Designing a nanobody against a bacterial DUF192 protein

The target is a bacterial DUF192 domain-containing protein: MSRPARWILVLSMLACGRSPPPEPRLANGEKIWISAGGVSLRVEVASTPESRSRGLMLREDLEWNEGILFVFDREGIYGFWMKDTFLPLSIAFVDSRRTIVAIEDMAPLDESIHLPPRPVLYALEVHRDWFRTHGVRVGDRLEFLGSPPPQEPGGALRDESSAPREQP

The starting nanobody, numbered sequentially along its chain: QVQLVESGGGLVQAGGSLRLSCAASGSTSIFYKSGWYRQAPGKQRELVATISSGGITDYADSVKGRFTISRDNAKNTVYLQMNSLKPEDTAVYYCRHEEVSGRFIQVYWGQGTQVTVSS

Predicted structure:
């Protein structure tokens, strides 16, 4: 009883010389493309104390396929509430490995505190129904894309304008 | 960075008293909510008492009438006065502070202080 060896894949890999595209910078105030569980959306980056504090407070609209990505300086237990926040939102709490560890719906103006079950490095806020509609669940991962995602299956992204950054 | 340092724990006879303190450094903000939690060996960490920035207190049923939480905003310190201590009060006591920053609440924990109540 014999099984074919996996050596064919190794030889094929030696013929490919392309590098993966660099990850985008998470610069405060920039709108970037990310994916959550393989579903693309465009997010505003909130990576300073002032922008994180403001979030989406007092905003009256949010495009369906847009959100805000909170980027913290270190992993921690960060609770969220909806004080002065009019938009109906859902939040994904995301650890330093970019794994979604909790998803919660948050009602407008509700001052109930939503706590992650363990330390997180990011939080992603989107329209209330976005995660459910797109089948994004706890355990799914975020990816930071930098360029608009491919429109069709098999499309390739090529972006050499940004310096590579390691994931913390 | 905010650091919480508990003090005032130790060994005490049943019926005695202890006063725990939790001093915060690295923040000039008044904490939105502060509290004391405890964890006995092999048990889950449980709430003991909380106090809001406005002075509203809440207590676990097991400590009502015996423990008093208070705060000193000028010293950025929260206290737990523990009277009529019982052996079942033996645990590591942790302070917890919540700091509000607009849309989010940052949670801080102390490293804990041991309280041992002997018969």
């Amino acid at each position: 009883m014999s099984r074919p060896a996996r050596w064919i894949l190794v030889l094929s890999m030696l013929a490919c010389g392309r590098s993966p595209p660099p990850e985008p910078r998470l610069a405060n105030g920039e709108k970037i493309w990310i994916s959550a569980g393989g579903v693309s959306l465009r997010v505003e980056v909130a990576s300073t104390p002032e922008s994180r504090s403001r979030g989406l407070m007092l905003r009256e609209d949010l495009e369906w396929n847009e959100g805000i990505l909170f980027v913290f300086d270190r992993e921690g237990i960060y609770g969220f509430w909806m004080k002065d926040t009019f938009l109906p939102l859902s939040i994904a709490f995301v650890d330093s490995r970019r794994t979604i560890v909790a998803i919660e719906d948050m009602a407008p103006l509700d001052e109930s505190i939503h706590l992650p079950p363990r330390p997180v490095l990011y939080a992603l806020e989107v329209h209330r129904d976005w995660f459910r509609t797109h089948g994004v669940r706890v355990g799914d991962r975020l990816e930071f894309l930098g360029s608009p995602p491919p429109q069709e299956p098999g499309g390739a992204l090529r972006d050499e304008s940004s310096a590579p950054r390691e994931q913390p | 960075q905010v650091q919480l340092v508990e003090s005032g724990g130790g060994l005490v006879q049943a019926g005695g008293s202890l006063r725990l303190s939790c001093a915060a450094s690295g923040s000039t903000s008044i904490f939105y909510k502060s509290g004391w939690y405890r964890q006995a060996p092999g048990k889950q960490r449980e709430l003991v008492a909380t106090i809001s920035s406005g002075g509203i207190t809440d207590y676990a049923d097991s400590v009502k009438g015996r423990f008093t939480i208070s705060r000193d905003n000028a010293k950025n310190t929260v206290y737990l006065q523990m009277n009529s201590l019982k052996p079942e009060d033996t645990a590591v006591y942790y302070c917890r502070h919540e700091e509000v920053s607009g849309r989010f609440i940052q949670v801080y924990w102390g490293q804990g202080t041991q309280v041992t109540v002997s018969s």

All structures here are computer models, and every effect on binding is predicted from them rather than measured.

What happens with isoleucine in place of Ser101, lysine in place of Arg103 and leucine in place of Ile105, all in the binder's CDR3 loop?

Prediction: The design is predicted to bind more weakly, with no reliable pose. At the start, Arg103 forms a salt bridge with target Glu125 and hydrogen bonds to target Trp81 and Thr85. Lysine keeps the charge but offers fewer bonding directions, a plausible cost, though three edits share the result. The starting sequence remains the template, the best design so far.

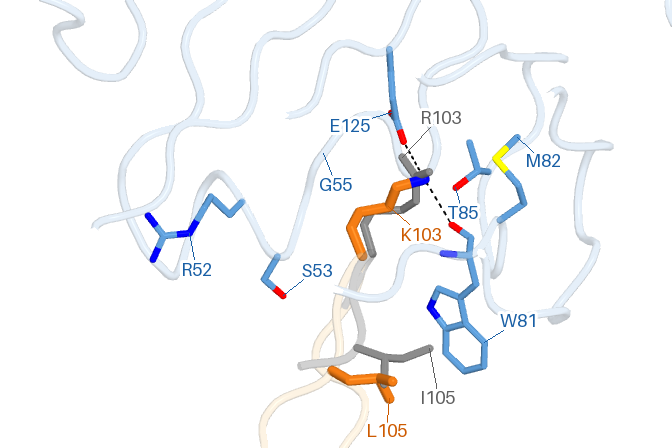
Lysine in place of Arg103 and leucine in place of Ile105 near target Trp81, Thr85 and Glu125, with old side chains gray, new ones orange and target residues blue. These views use one predicted model apiece and draw its polar contacts as dashes; a bond that most other predictions lack is treated as absent in the text.

What about glutamine in place of Gly102, methionine in place of Arg103 and methionine in place of Ile105?

Prediction: Weaker binding is expected, and the model cannot place the binder confidently. Methionine cannot supply Arg103's salt bridge, and glutamine may hinder the backbone hydrogen bonds from Gly102 to target Ser53 and Trp81.

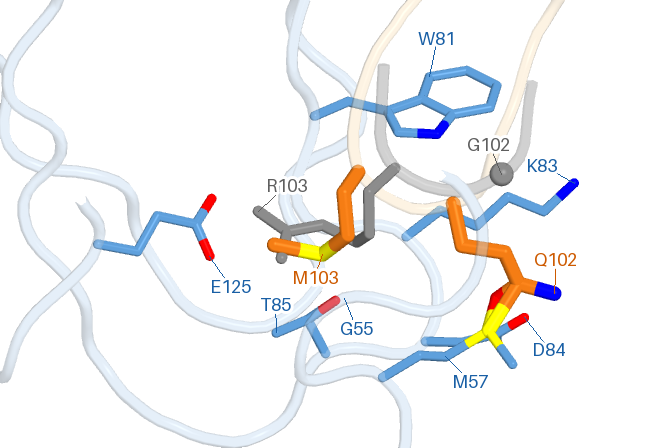
Methionine in place of Arg103 and glutamine in place of Gly102, near target Met57, Trp81 and Glu125.

How does valine in place of Phe104, also in CDR3, fare?

Prediction: This design is predicted to bind much more tightly and becomes the template. Valine touches the same target residues as phenylalanine: Arg52, Phe72, Tyr78 and Phe80. Nearby, binder Ser101 gains backbone and side-chain hydrogen bonds to target Ser53, and binder Ile105 reaches target Phe80. The smaller, strand-friendly side chain probably lets the whole loop settle closer.

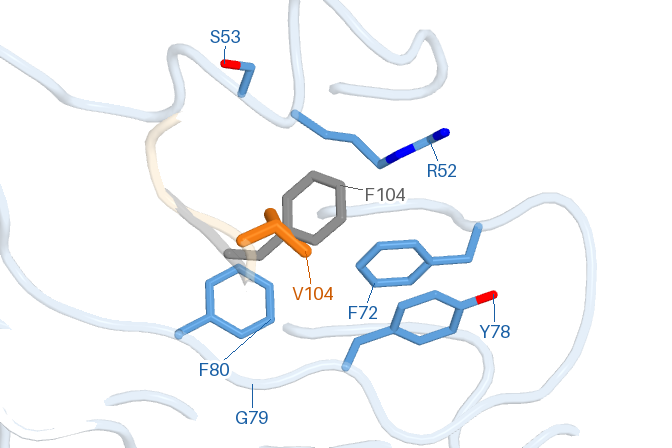
Valine in place of Phe104, among target Arg52, Phe72, Tyr78 and Phe80.

Suppose we put tryptophan in place of Tyr32 in CDR1, lysine in place of Val104 and phenylalanine in place of Ile105?

Prediction: Modelled binding is far weaker, and no dependable pose emerges. Lysine would bring a positive charge into an aromatic pocket beside target Arg52. The other edits enlarge two residues that rest against target Trp81, so crowding may also contribute.

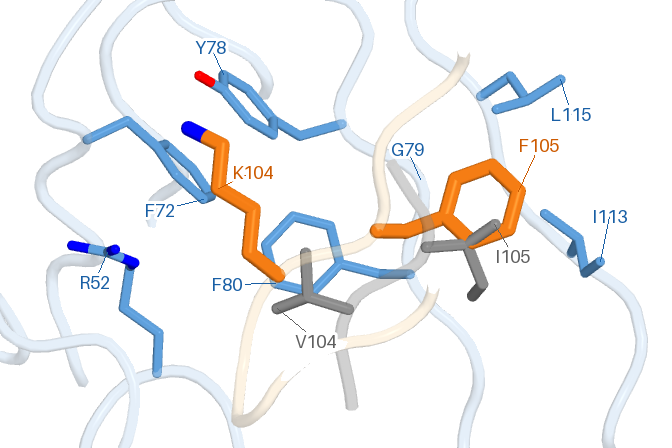
Phenylalanine in place of Ile105 and lysine in place of Val104, overlaid on the template's pose near target Arg52, Phe80 and Ile113.

What follows from arginine in place of Gly102 and lysine in place of Gln106?

Prediction: The design is expected to bind much more weakly. Arg102 lies against target Ser53, Arg54 and Met57, but lacks glycine's backbone bond to Ser53, and binder Ser101 loses both its bonds to that residue. Lys106 still touches target Tyr78. A bulky cation beside the target's arginine-bearing helix may displace the loop, although neither edit is tested alone.

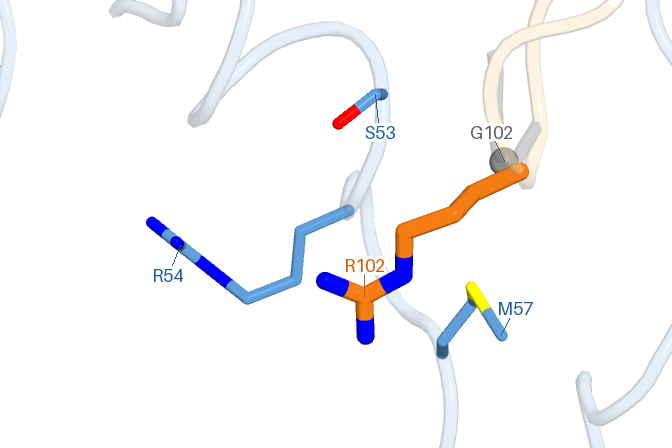
Arginine in place of Gly102, beside target Ser53, Arg54 and Met57.

And glutamine in place of Arg103, proline in place of Val104 and threonine in place of Val107?

Prediction: Computed binding is much weaker, with the binder's position uncertain. Glutamine gives up the charge that pairs with target Glu125. Proline constrains a backbone whose neighbors hydrogen-bond to the target, and threonine puts a hydroxyl where Val107 meets the nonpolar target Ile77. Any of these could matter.

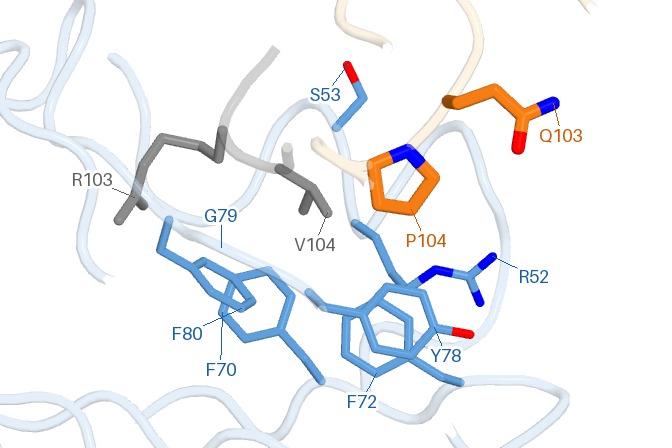
Glutamine in place of Arg103 and proline in place of Val104, overlaid on the template's pose near target Arg52, Ser53 and Phe80.

What does glycine in place of Arg96, at the base of CDR3, do?

Prediction: It is predicted to weaken binding. Arg96 only grazes target Leu115, and glycine makes no lasting contact. So small a loss explains little; perhaps glycine loosens the loop's base.

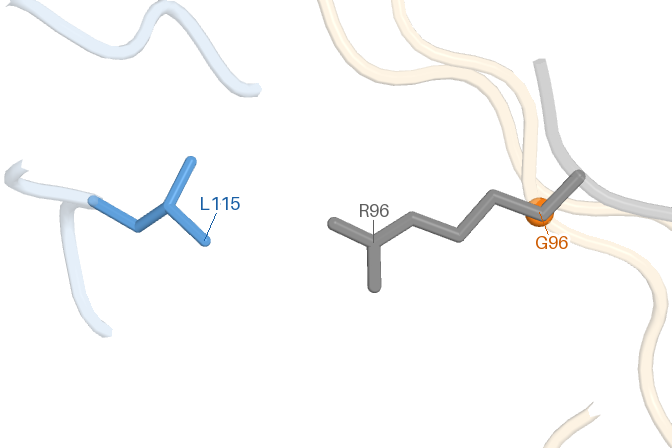
Glycine in place of Arg96, near target Leu115.

How about proline in place of Tyr32 with tyrosine in place of Ile105?

Prediction: This pair is predicted to bind far more weakly. Proline loses the binder's Tyr32 contact with target Trp81. Tyr105 keeps the backbone bond to target Gly79 and the contact with Ile113, but trades Phe80 and Trp81 for Leu115. Both edits thus remove nonpolar cover from Trp81, a likely reason for the drop.

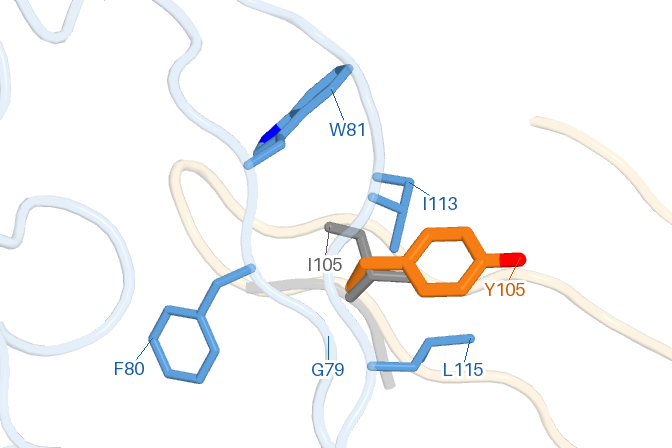
Tyrosine in place of Ile105, with target Gly79, Phe80, Trp81, Ile113 and Leu115.

What comes of serine in place of Ile30 in CDR1 and serine in place of Ile56 in CDR2?

Prediction: Tighter binding is predicted, and this becomes the template. Neither position holds a steady contact with the target before or after, so contacts do not explain the gain. Replacing nonpolar side chains with small polar ones may suit the binder's own loops.

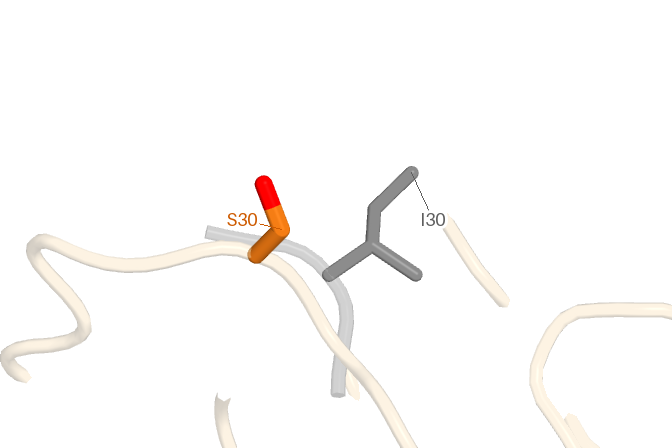
Serine in place of Ile30, with the earlier binder overlaid on the new pose and no target residue close enough to draw.

And valine in place of Thr28, in CDR1?

Prediction: The design is expected to bind more weakly. The edit exchanges a hydroxyl for a methyl group, but neither residue engages the target, leaving the cause unclear.

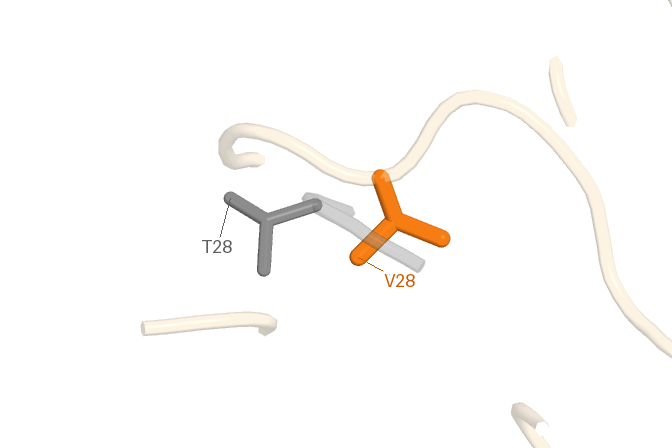
Valine in place of Thr28, with no target residue close enough to draw.

What if CDR3 carries threonine in place of Glu98 and phenylalanine in place of Val104?

Prediction: Predicted binding falls sharply, and the pose becomes unreliable. Restoring the large ring undoes the earlier valine gain, which plausibly accounts for some of the loss. Yet the starting design docks with Phe104, so Glu98 may also matter, despite having no steady target contact.

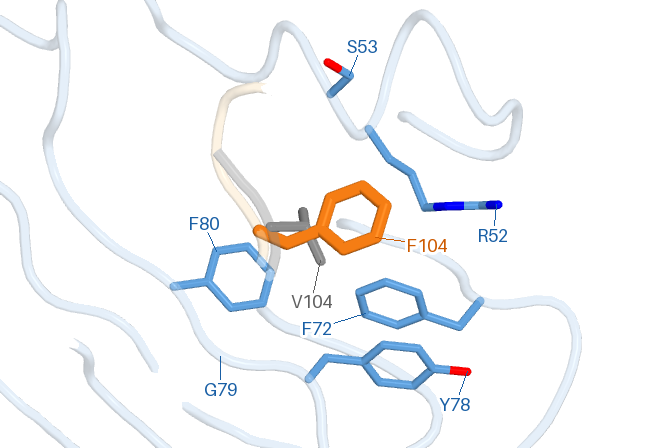
Phenylalanine in place of Val104, near target Arg52, Phe72, Tyr78 and Phe80.

How does the binder fare with tyrosine in place of Arg96 and leucine in place of Val104?

Prediction: It is modelled to bind much more weakly. Tyr96 loses arginine's faint touch on target Leu115. Leu104 keeps target Arg52, Phe72 and Phe80 but not Tyr78. Leucine is longer than valine and may fit less well, but glycine has already shown that position 96 is sensitive too.

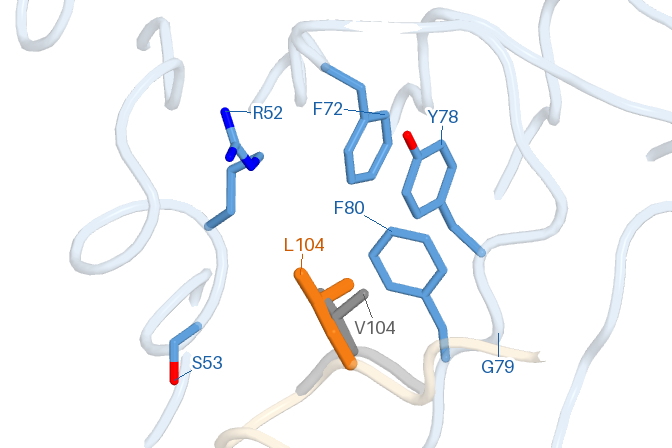
Leucine in place of Val104, among target Arg52, Phe72, Tyr78 and Phe80.

What about serine in place of Gly102, aspartate in place of Ile105 and leucine in place of Gln106?

Prediction: Far weaker binding is expected, with no trustworthy pose. Aspartate would put a charge where Ile105 lies against target Phe80, Trp81 and Ile113, a poor match for that nonpolar surface. Even serine may restrict the backbone at 102, though the individual effects cannot be separated.

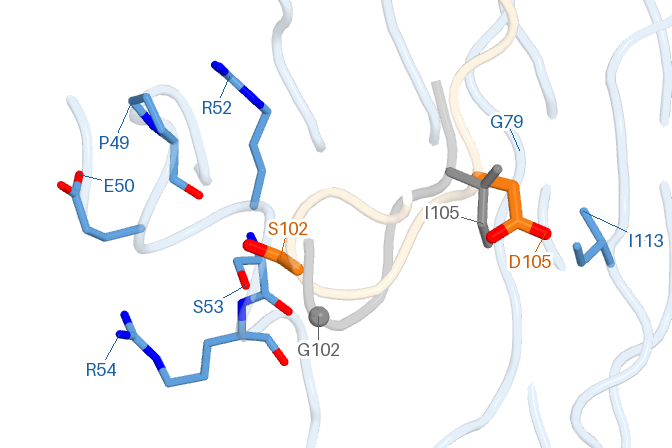
Aspartate in place of Ile105 and serine in place of Gly102, overlaid on the template's pose near target Ser53, Gly79 and Ile113.

What is the effect of arginine in place of Tyr32?

Prediction: The design is predicted to bind more weakly. The template's tyrosine rests on target Trp81 and Ile113, while arginine holds neither. A flat ring seems to suit this patch better than a flexible, charged chain.

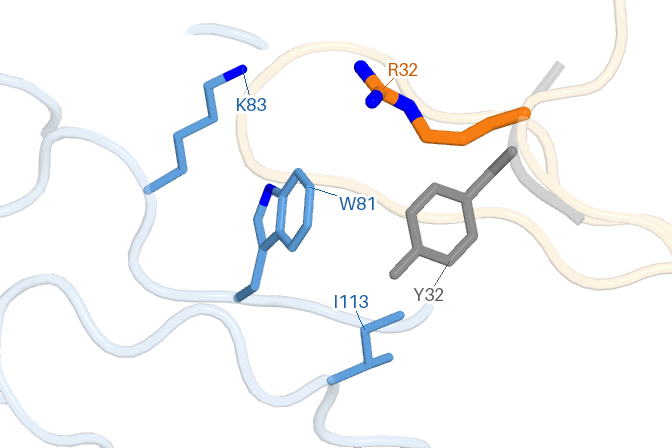
Arginine in place of Tyr32, near target Trp81, Lys83 and Ile113.

And threonine in place of Ser101?

Prediction: Computed binding weakens. Serine hydrogen-bonds to target Ser53 through both backbone and side chain, whereas threonine merely brushes it. The hydroxyl is still there, so the added methyl group probably disturbs the bonding geometry.

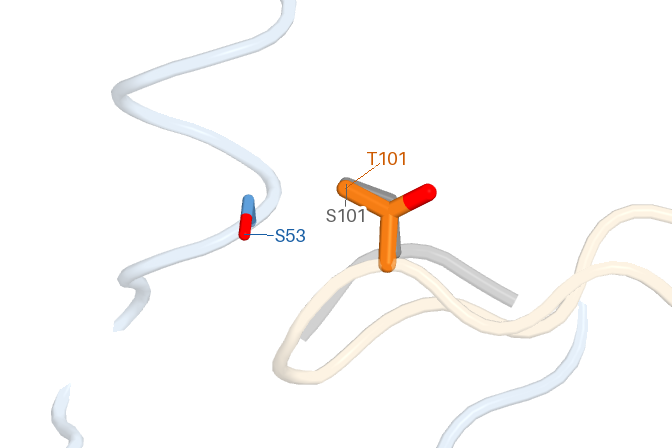
Threonine in place of Ser101, beside target Ser53.

What happens with valine in place of Thr28, glycine in place of Ser29 and tyrosine in place of Gln106?

Prediction: This design is predicted to bind more tightly and becomes the template. Tyr106 keeps glutamine's contact with target Tyr78 and adds Phe72, while binder Val104 lets go of Tyr78. Positions 28 and 29 make no steady target contact. Because Val28 alone is unfavorable, the new aromatic packing is an appealing explanation, but Gly29 may contribute.

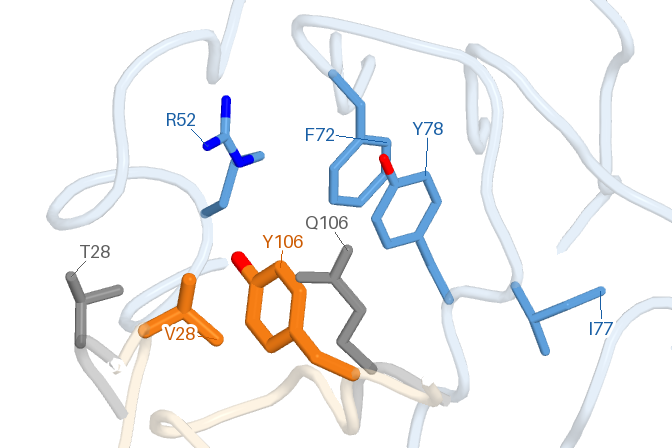
Tyrosine in place of Gln106 and valine in place of Thr28, with target Arg52, Phe72, Ile77 and Tyr78.

That design is the best overall, with a confidently modelled interface and much tighter predicted binding than the start. It carries Val28, Gly29, Ser30, Ser56, Val104 and Tyr106: QVQLVESGGGLVQAGGSLRLSCAASGSVGSFYKSGWYRQAPGKQRELVATISSGGSTDYADSVKGRFTISRDNAKNTVYLQMNSLKPEDTAVYYCRHEEVSGRVIYVYWGQGTQVTVSS

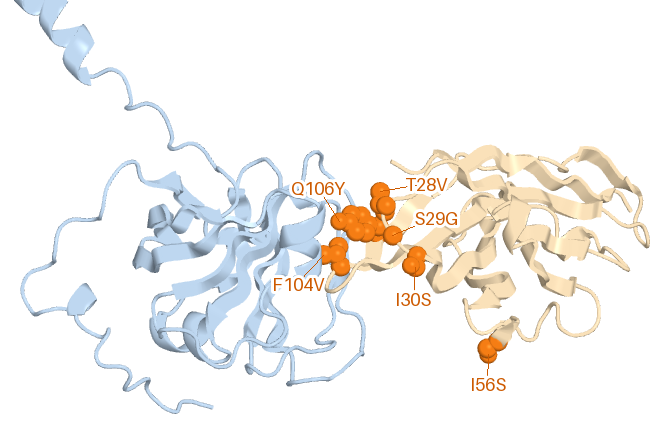
The final complex, with the target pale blue, the binder pale orange and side chains that differ from the start as orange spheres.

What, then, does this target want? The predictions favor an interface carried by CDR3, whose backbone at 103, 105 and 107 pairs with target Trp81, Gly79 and Ile77. Beside target Ser53 they favor small residues, serine at 101 and glycine at 102, followed by arginine at 103 to reach target Thr85 and Glu125. The nonpolar surface suits compact valine at 104, isoleucine at 105, valine at 107 and tyrosine at 106, while binder Tyr32 and Val100 cover target Trp81. The evidence is clearest for 32, 101 and 104, and for keeping Arg96, since each is edited alone.

The predictions argue against extra bulk at 101, 102 and 104, charges on the nonpolar patches, and edits that uncover target Trp81. Even binder positions away from the interface shift the predicted binding, so they cannot be assumed free to change.